User: My target is a Lactobacillus phage tail protein, or possibly one domain of it: MKQATLKASNVLNRDFTIKDTGANVKILATSLNKIFGATNKLSAEVDKGKDHTWVDYSLVIADQVYSGLVELLHLDKEDAKKLEENMSYSEVFDFYKKMVNDFLQMEVPEVNTLNLDSTENEGEKQDPKEQED

My starting binder is a nanobody: QVQLVESGGGLVQAGGSLRLSCAASGFTLSNNIAHWYRQAPGKEREWVAAIFWGGGFTHYADSVKGRFTISRDNAKNTVYLQMNSLKPEDTAVYYCNVIHFPSSGRVRSYWGQGTQVTVSS

Here is the predicted structure of the unmutated complex.
Amino acid sequence: MKQATLKASNVLNRDFTIKDTGANVKILATSLNKIFGATNKLSAEVDKGKDHTWVDYSLVIADQVYSGLVELLHLDKEDAKKLEENMSYSEVFDFYKKMVNDFLQMEVPEVNTLNLDSTENEGEKQDPKEQED
Amino acid sequence: QVQLVESGGGLVQAGGSLRLSCAASGFTLSNNIAHWYRQAPGKEREWVAAIFWGGGFTHYADSVKGRFTISRDNAKNTVYLQMNSLKPEDTAVYYCNVIHFPSSGRVRSYWGQGTQVTVSS
Repeated sequence: MKQATLKASNVLNRDFTIKDTGANVKILATSLNKIFGATNKLSAEVDKGKDHTWVDYSLVIADQVYSGLVELLHLDKEDAKKLEENMSYSEVFDFYKKMVNDFLQMEVPEVNTLNLDSTENEGEKQDPKEQED
Repeated sequence: QVQLVESGGGLVQAGGSLRLSCAASGFTLSNNIAHWYRQAPGKEREWVAAIFWGGGFTHYADSVKGRFTISRDNAKNTVYLQMNSLKPEDTAVYYCNVIHFPSSGRVRSYWGQGTQVTVSS
């Protein structure tokens, strides 16, 4: 049986180990479907001319990750708040990613902040035409 | 100039296979969401499949699960739709859509011109 562990003792006074039981796999898969739904909604809005940035996509993905973890870890409201406010986002997201990778054989979408490296953006020096749309 | 060009459509018998291609130019697919949509005559455009950047996060409409596979080749800047076990109900114009995340600025949506797929019974 596959499993993943979130080391949360400093914040939530315990660690969490989630196994790939049918119930947990269903919760995780439903969480991923909600990510698809949320990002598809943003993409449909972009297609109709609404302005969005990569931050908007990152925020809706993060919201669904936290919501899915609240369900998977059986967190009450107080602990859900501590998870979001007091734990490293990257540690929380890596835990979610590991479960998606190991239990579902899938990858979780994330916006790669390394694409914001000015070295790679050398040829994109403030082209107003692309931004005025 | 951003451009998406679909190819690979055609006439095929039921049970057959086709591979659609969507070649992108004017941007790199590394930080994009690509979709395939389809539209049969007289019907609304229907979402078929999505692939997120990195290639390991895919999602399919229920009507095509297990038969269609979306994929990408970053070296060729191309998105694919492998369509197996084709049914007459799959007959449609297939459109590639890319949601592009530029390094700065607004997210953009680009569409290809479409490629016809006709599945004979």

Where is the site?

Reply: It spans target helices bearing F36, S43, D47 and Y57, plus loops around D51 and P109. Numbering is sequential along each chain, not an antibody scheme. All structures and binding effects here are computed rather than measured, and may be mistaken.

User: The first trial swaps binder residues: F52Y and R106D. F52 rests on target F36, T39 and P109; R106 forms a salt bridge with target D51. Real talk, is this bad news for binding?

Reply: Yes, predicted binding suffers badly. No reliable pose emerges. Aspartate may repel target D51, or tyrosine's hydroxyl may fit poorly.

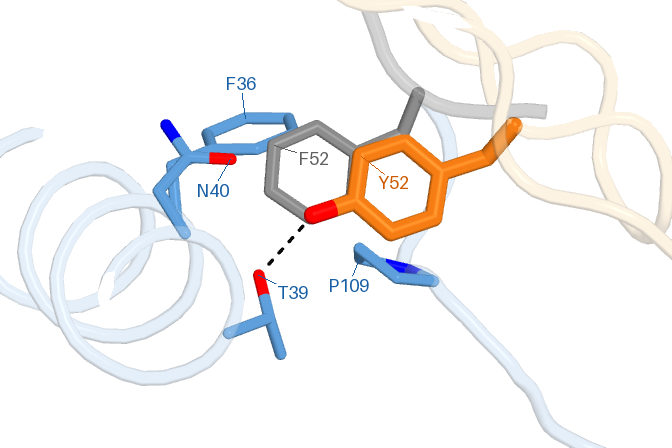
F52Y, with the old side chain gray, the new one orange, and target F36, T39 and P109 blue. Only one of the repeated predictions is pictured each time, with dashes for its possible hydrogen bonds; only those that persist from model to model count as bonds in the text.

User: F57 touches target L32, F36, M106 and P109; S103 hydrogen-bonds to target N121. Rate F57L with S103N: helps, hurts, or neutral?

Reply: Hurts greatly, as modelled. The binder shifts, with L57 on target E107 and P109, and N103 on E120. Leucine may cover the hydrophobic patch less well.

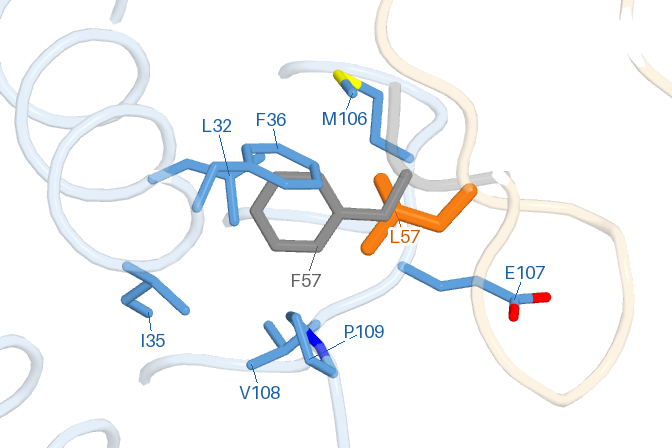
F57L beside target L32, F36, M106 and P109.

User: P102 has no steady contact; V107 nestles among target V46, H52, T53 and Y57. Does P102R with V107M weaken or strengthen association?

Reply: Weakens it sharply in the prediction. The pose is uncertain, but methionine may be too long for valine's niche.

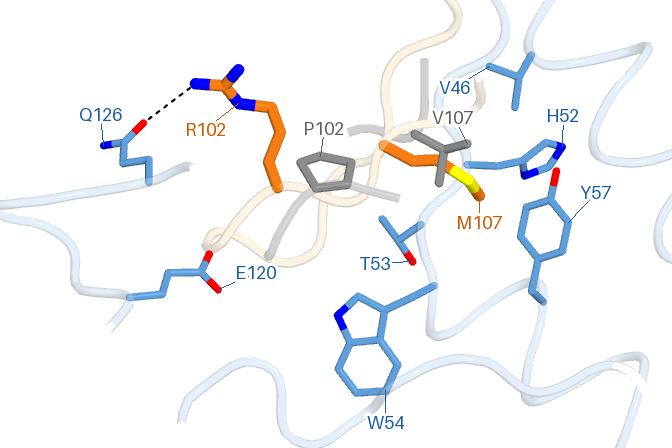
V107M and P102R with target V46, H52, Y57 and E120.

User: G56 shares a backbone hydrogen bond with target E107; R106 pairs with target D51. Good or bad for binding: G56L with R106T?

Reply: Very bad, as computed. The binder moves, L56 only grazes target Q105, and T106 grazes D51 and H52. Binder W53 also loses target E110. The loop may need glycine's flexibility.

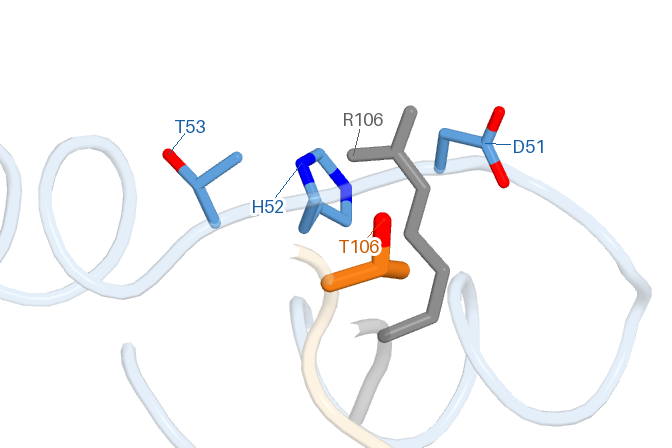
R106T near target D51, H52 and T53.

User: F52 lies on target F36, T39 and P109, and F101 on W54 and Y57. Does F52L with F101L retain less affinity than the best design so far?

Reply: Yes, far less is predicted. No placement is dependable; one or both flat rings may be needed for packing.

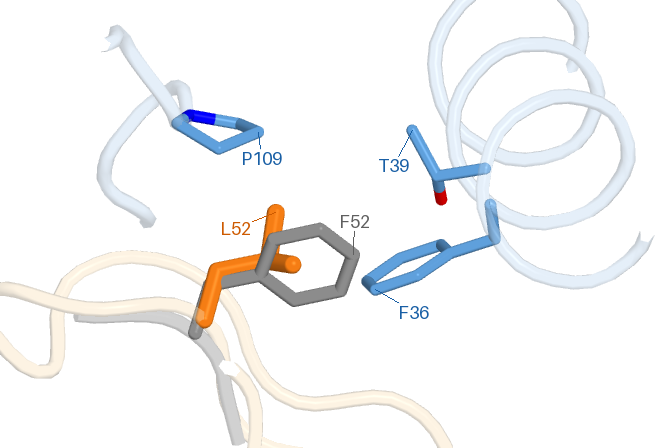
F52L laid onto the earlier pose, with target F36, T39 and P109.

User: I33 touches target Y57, and I99 touches target S43. Say whether I33V with I99R raises binding.

Reply: It doesn't; predicted binding plunges. There is no trustworthy pose, though arginine may be too long and polar for isoleucine's place.

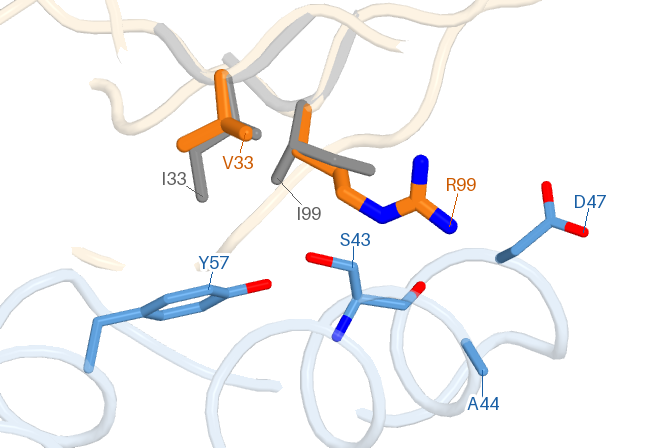
I99R and I33V laid onto the earlier pose, with target S43, D47 and Y57.

User: I33 meets target Y57, and H59 meets target F36. Is I33L with H59F bad news?

Reply: Yes, modelled binding suffers. L33 keeps target Y57 and F59 reaches both L32 and F36, but the pose shifts and binder W53 loses target E110 and V111. That loss may outweigh the local gain.

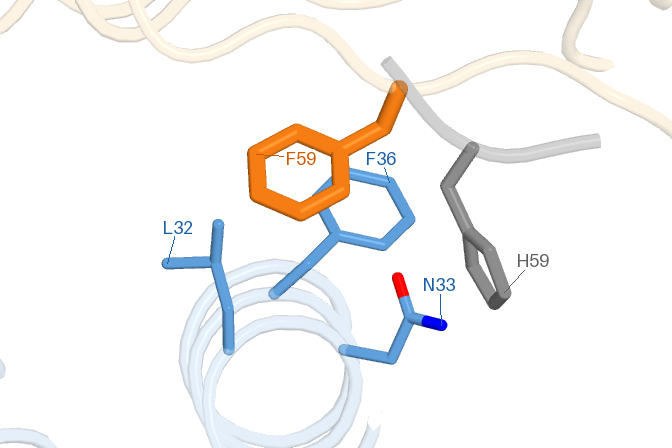
H59F beside target L32, N33 and F36.

User: F57 covers the target's F36 patch; F101 contacts target W54 and Y57. How would you rate F57L with F101M?

Reply: It hurts predicted binding. In a different pose, M101 keeps those partners while L57 meets target L32 and V100. The F57 ring may help set the binder's orientation.

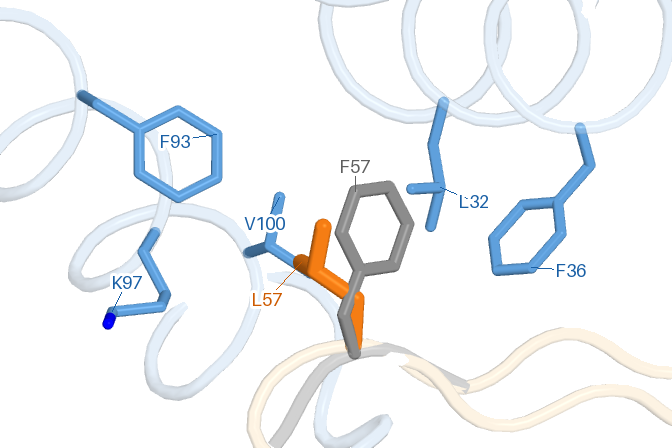
F57L with target L32, F36 and V100, the old binder laid onto the new pose.

User: W53 lies along target P109, E110 and V111, hydrogen-bonding to E110's backbone; R106 pairs with target D51. Does W53F with R106L weaken or strengthen association?

Reply: Strengthens it in the prediction, making this the best design so far, and both swaps carry forward. F53 and L106 pack against the same partners without the hydrogen bond or salt bridge. Those polar links may have barely repaid the cost of shedding water, though neither swap can be credited alone.

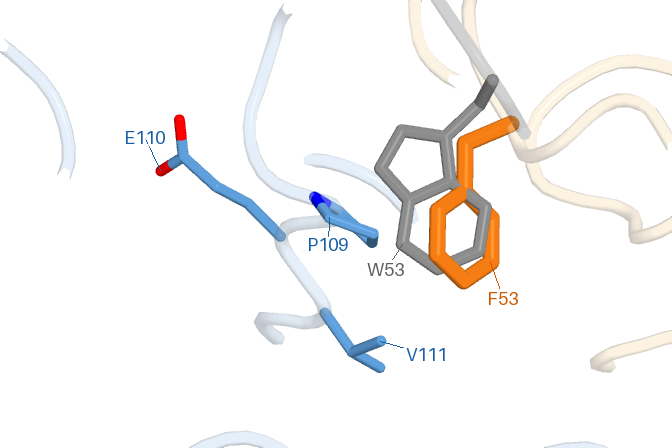
W53F against target P109, E110 and V111.

User: F57 still covers the target's F36 patch, and F101 touches target W54 and Y57. Good or bad: F57L with F101L?

Reply: Very bad for modelled binding. L101 keeps its partners, but L57 holds only target F36 and M106. As the pose shifts, binder W47, F52 and F53 lose contacts too, suggesting the rings support the wider interface.

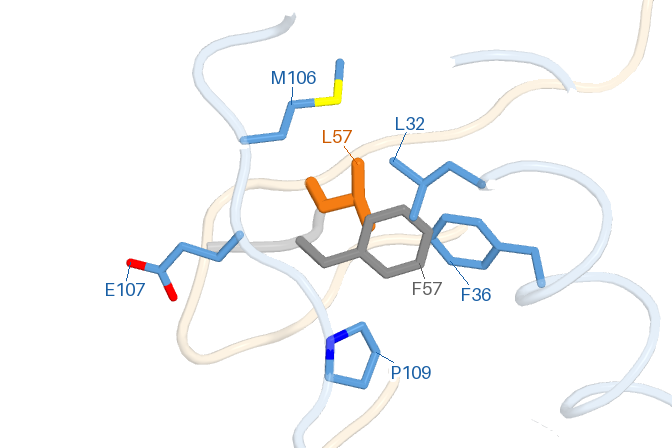
F57L near target L32, F36, M106 and P109.

User: N31 hydrogen-bonds to target N115's backbone; I99 touches target S43. Does N31D with I99R retain less affinity?

Reply: Yes, much less, as computed. D31 touches target L114 and R99 gains a salt bridge to D47, but the binder shifts and its W111 loses a hydrogen bond to that same aspartate. The new charge pair may displace something more useful.

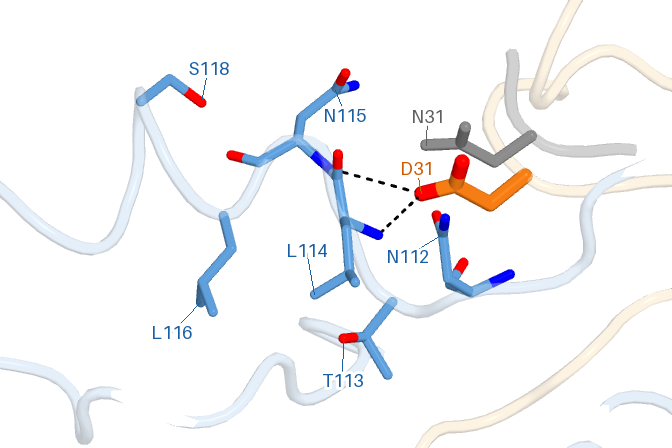
N31D beside target N112, L114 and N115.

User: F52 contacts target F36, T39 and P109; F101 contacts target W54 and Y57. Say whether F52G with F101S raises binding.

Reply: It doesn't; expected binding falls steeply. No convincing pose remains, probably because removing both rings strips away much hydrophobic surface.

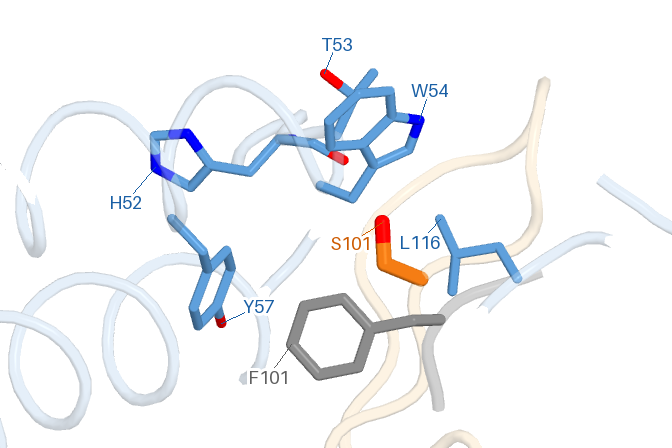
F101S laid onto the earlier pose, with target W54 and Y57.

User: F52 has those same partners, while H100 has no steady one. Real talk, is F52N with H100R bad news?

Reply: Yes, predicted binding suffers severely. In a shifted pose, N52 hydrogen-bonds to target E110's backbone and R100 brushes E124. A polar bond seems a poor substitute for the ring's packing.

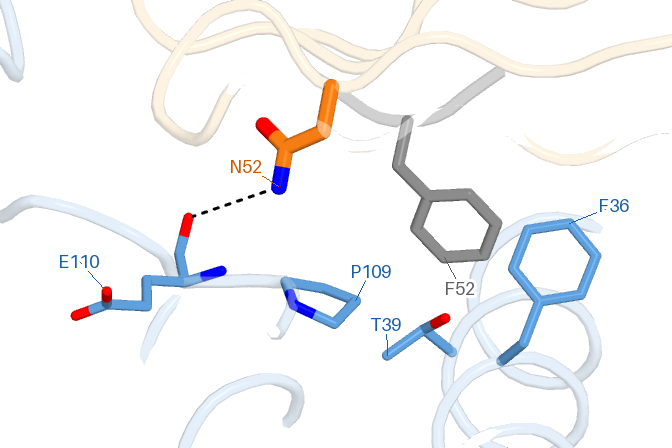
F52N with target F36, T39, P109 and E110.

User: S103 skims target W54, L116 and D117; L106 touches target D51. Rate S103R with L106Y.

Reply: About neutral in the prediction, so neither is kept. R103 meets target L116 and S118 and makes a backbone hydrogen bond to E120, while Y106 touches target D51 and T53. The added contacts don't explain the flat result.

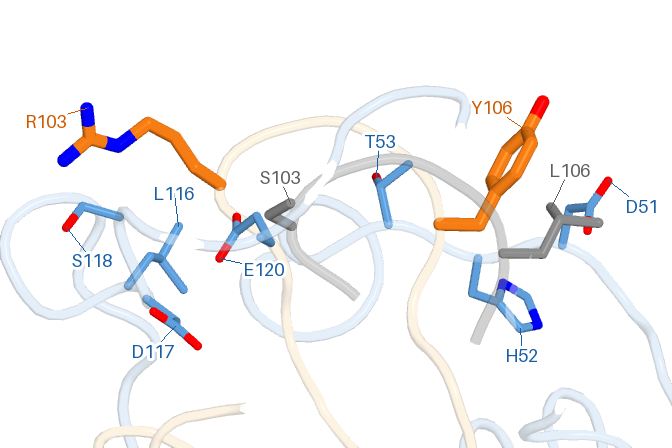
S103R and L106Y with target D51, T53, L116 and E120.

User: G56 bonds to target E107's backbone; R108 grazes target V46. Does G56L with R108L weaken or strengthen association?

Reply: Weakens it greatly, as modelled. The pose is unresolved, but leucine may again distort a loop suited to glycine.

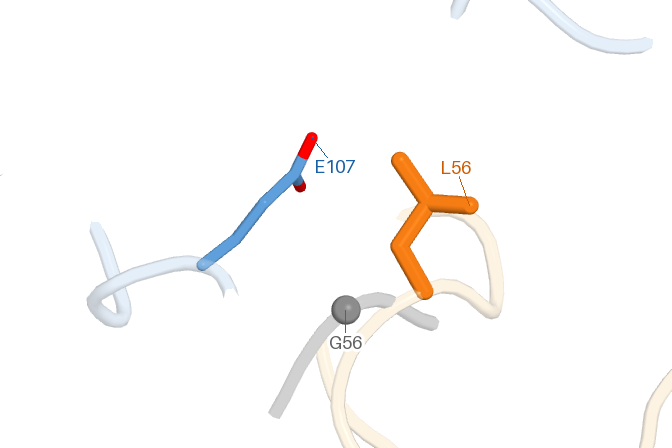
G56L beside target E107.

User: G56 has that backbone bond, and S103 skims target W54, L116 and D117. Good or bad: G56D with S103D?

Reply: Bad for predicted binding. The binder shifts, with D103 just brushing target W54 and N115. D56 sits against target E107, where like charges probably repel.

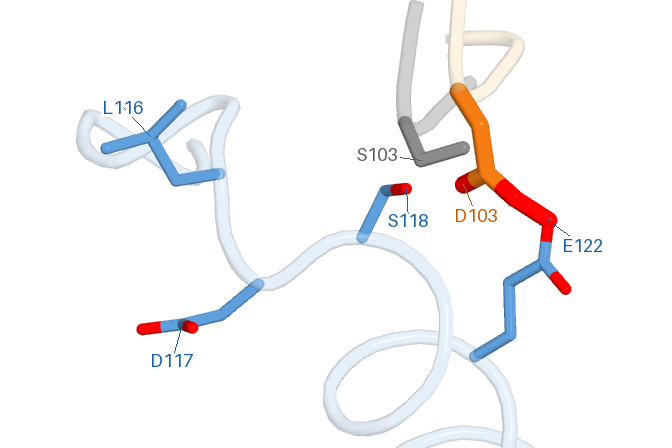
S103D near target L116, D117, S118 and E122.

User: Neither G55 nor P102 steadily touches the target. Does G55S with P102L retain less affinity?

Reply: No, it is predicted to hold more, and both swaps join the best design so far. S55 hydrogen-bonds to target V108's backbone and touches E110, while L102 only grazes E124. Binder N31 gains target N112 and binder F57 gains E107, although F53 loses some packing and G56 its bond. Serine may anchor the loop, but its effect isn't isolated.

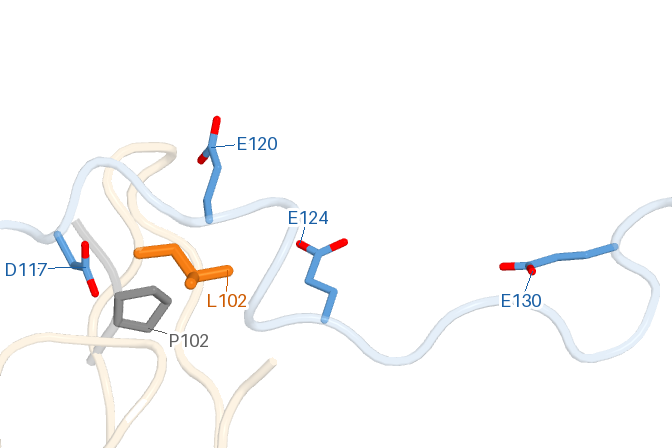
P102L with target D117, E120 and E124.

User: N32 and G54 also lack steady contacts. Say whether N32D with G54Y raises binding.

Reply: It does, as computed, so both are kept. Y54 lies on target E110, V111 and N112, hydrogen-bonding to N112, and binder N31 gains a bond to target L114's backbone. Tyrosine plausibly fills unused space; D32 has no steady contact but could act indirectly.

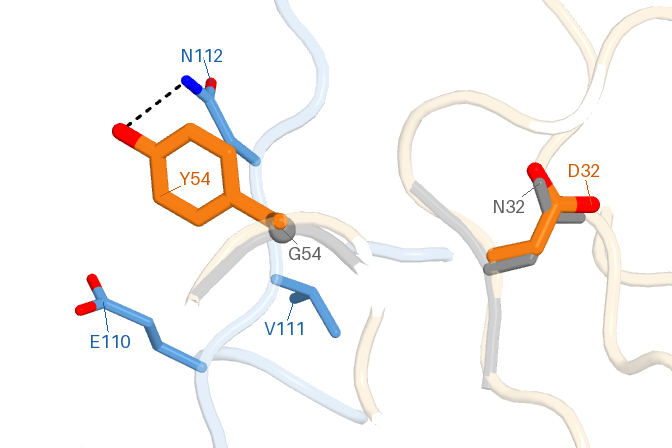
G54Y and N32D with target E110, V111 and N112.

User: Which design is best overall?

Reply: The one carrying N32D, W53F, G54Y, G55S, P102L and R106L, predicted to bind far better than the start: QVQLVESGGGLVQAGGSLRLSCAASGFTLSNDIAHWYRQAPGKEREWVAAIFFYSGFTHYADSVKGRFTISRDNAKNTVYLQMNSLKPEDTAVYYCNVIHFLSSGLVRSYWGQGTQVTVSS

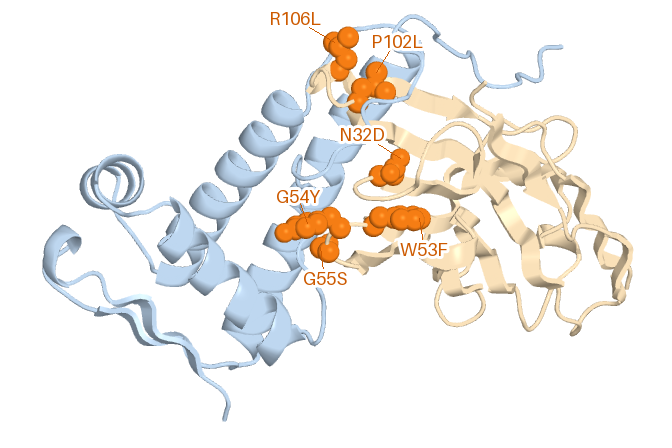
The final complex, with the target pale blue, the binder pale orange and changed side chains as orange spheres.

User: What does this target want from a binder?

Reply: The predictions favor an aromatic core: binder F52 and F57 over target F36 and P109, and binder F101 against target W54 and Y57. Around it they favor keeping the branched hydrophobic I33, I99 and V107, a flexible G56, and the hydrogen bonds from binder S109 and W111 to target D47.

Predicted gains come around that core, with binder N31, Y54 and S55 hydrogen-bonding along the target loop from V108 to L114. Phenylalanine suffices at binder position 53, and 106 needs no positive charge.

The predictions disfavor replacing the core rings, putting arginine at binder position 99, or placing bulk or negative charge at 56. Because every swap comes paired with another, each of these preferences remains an inference.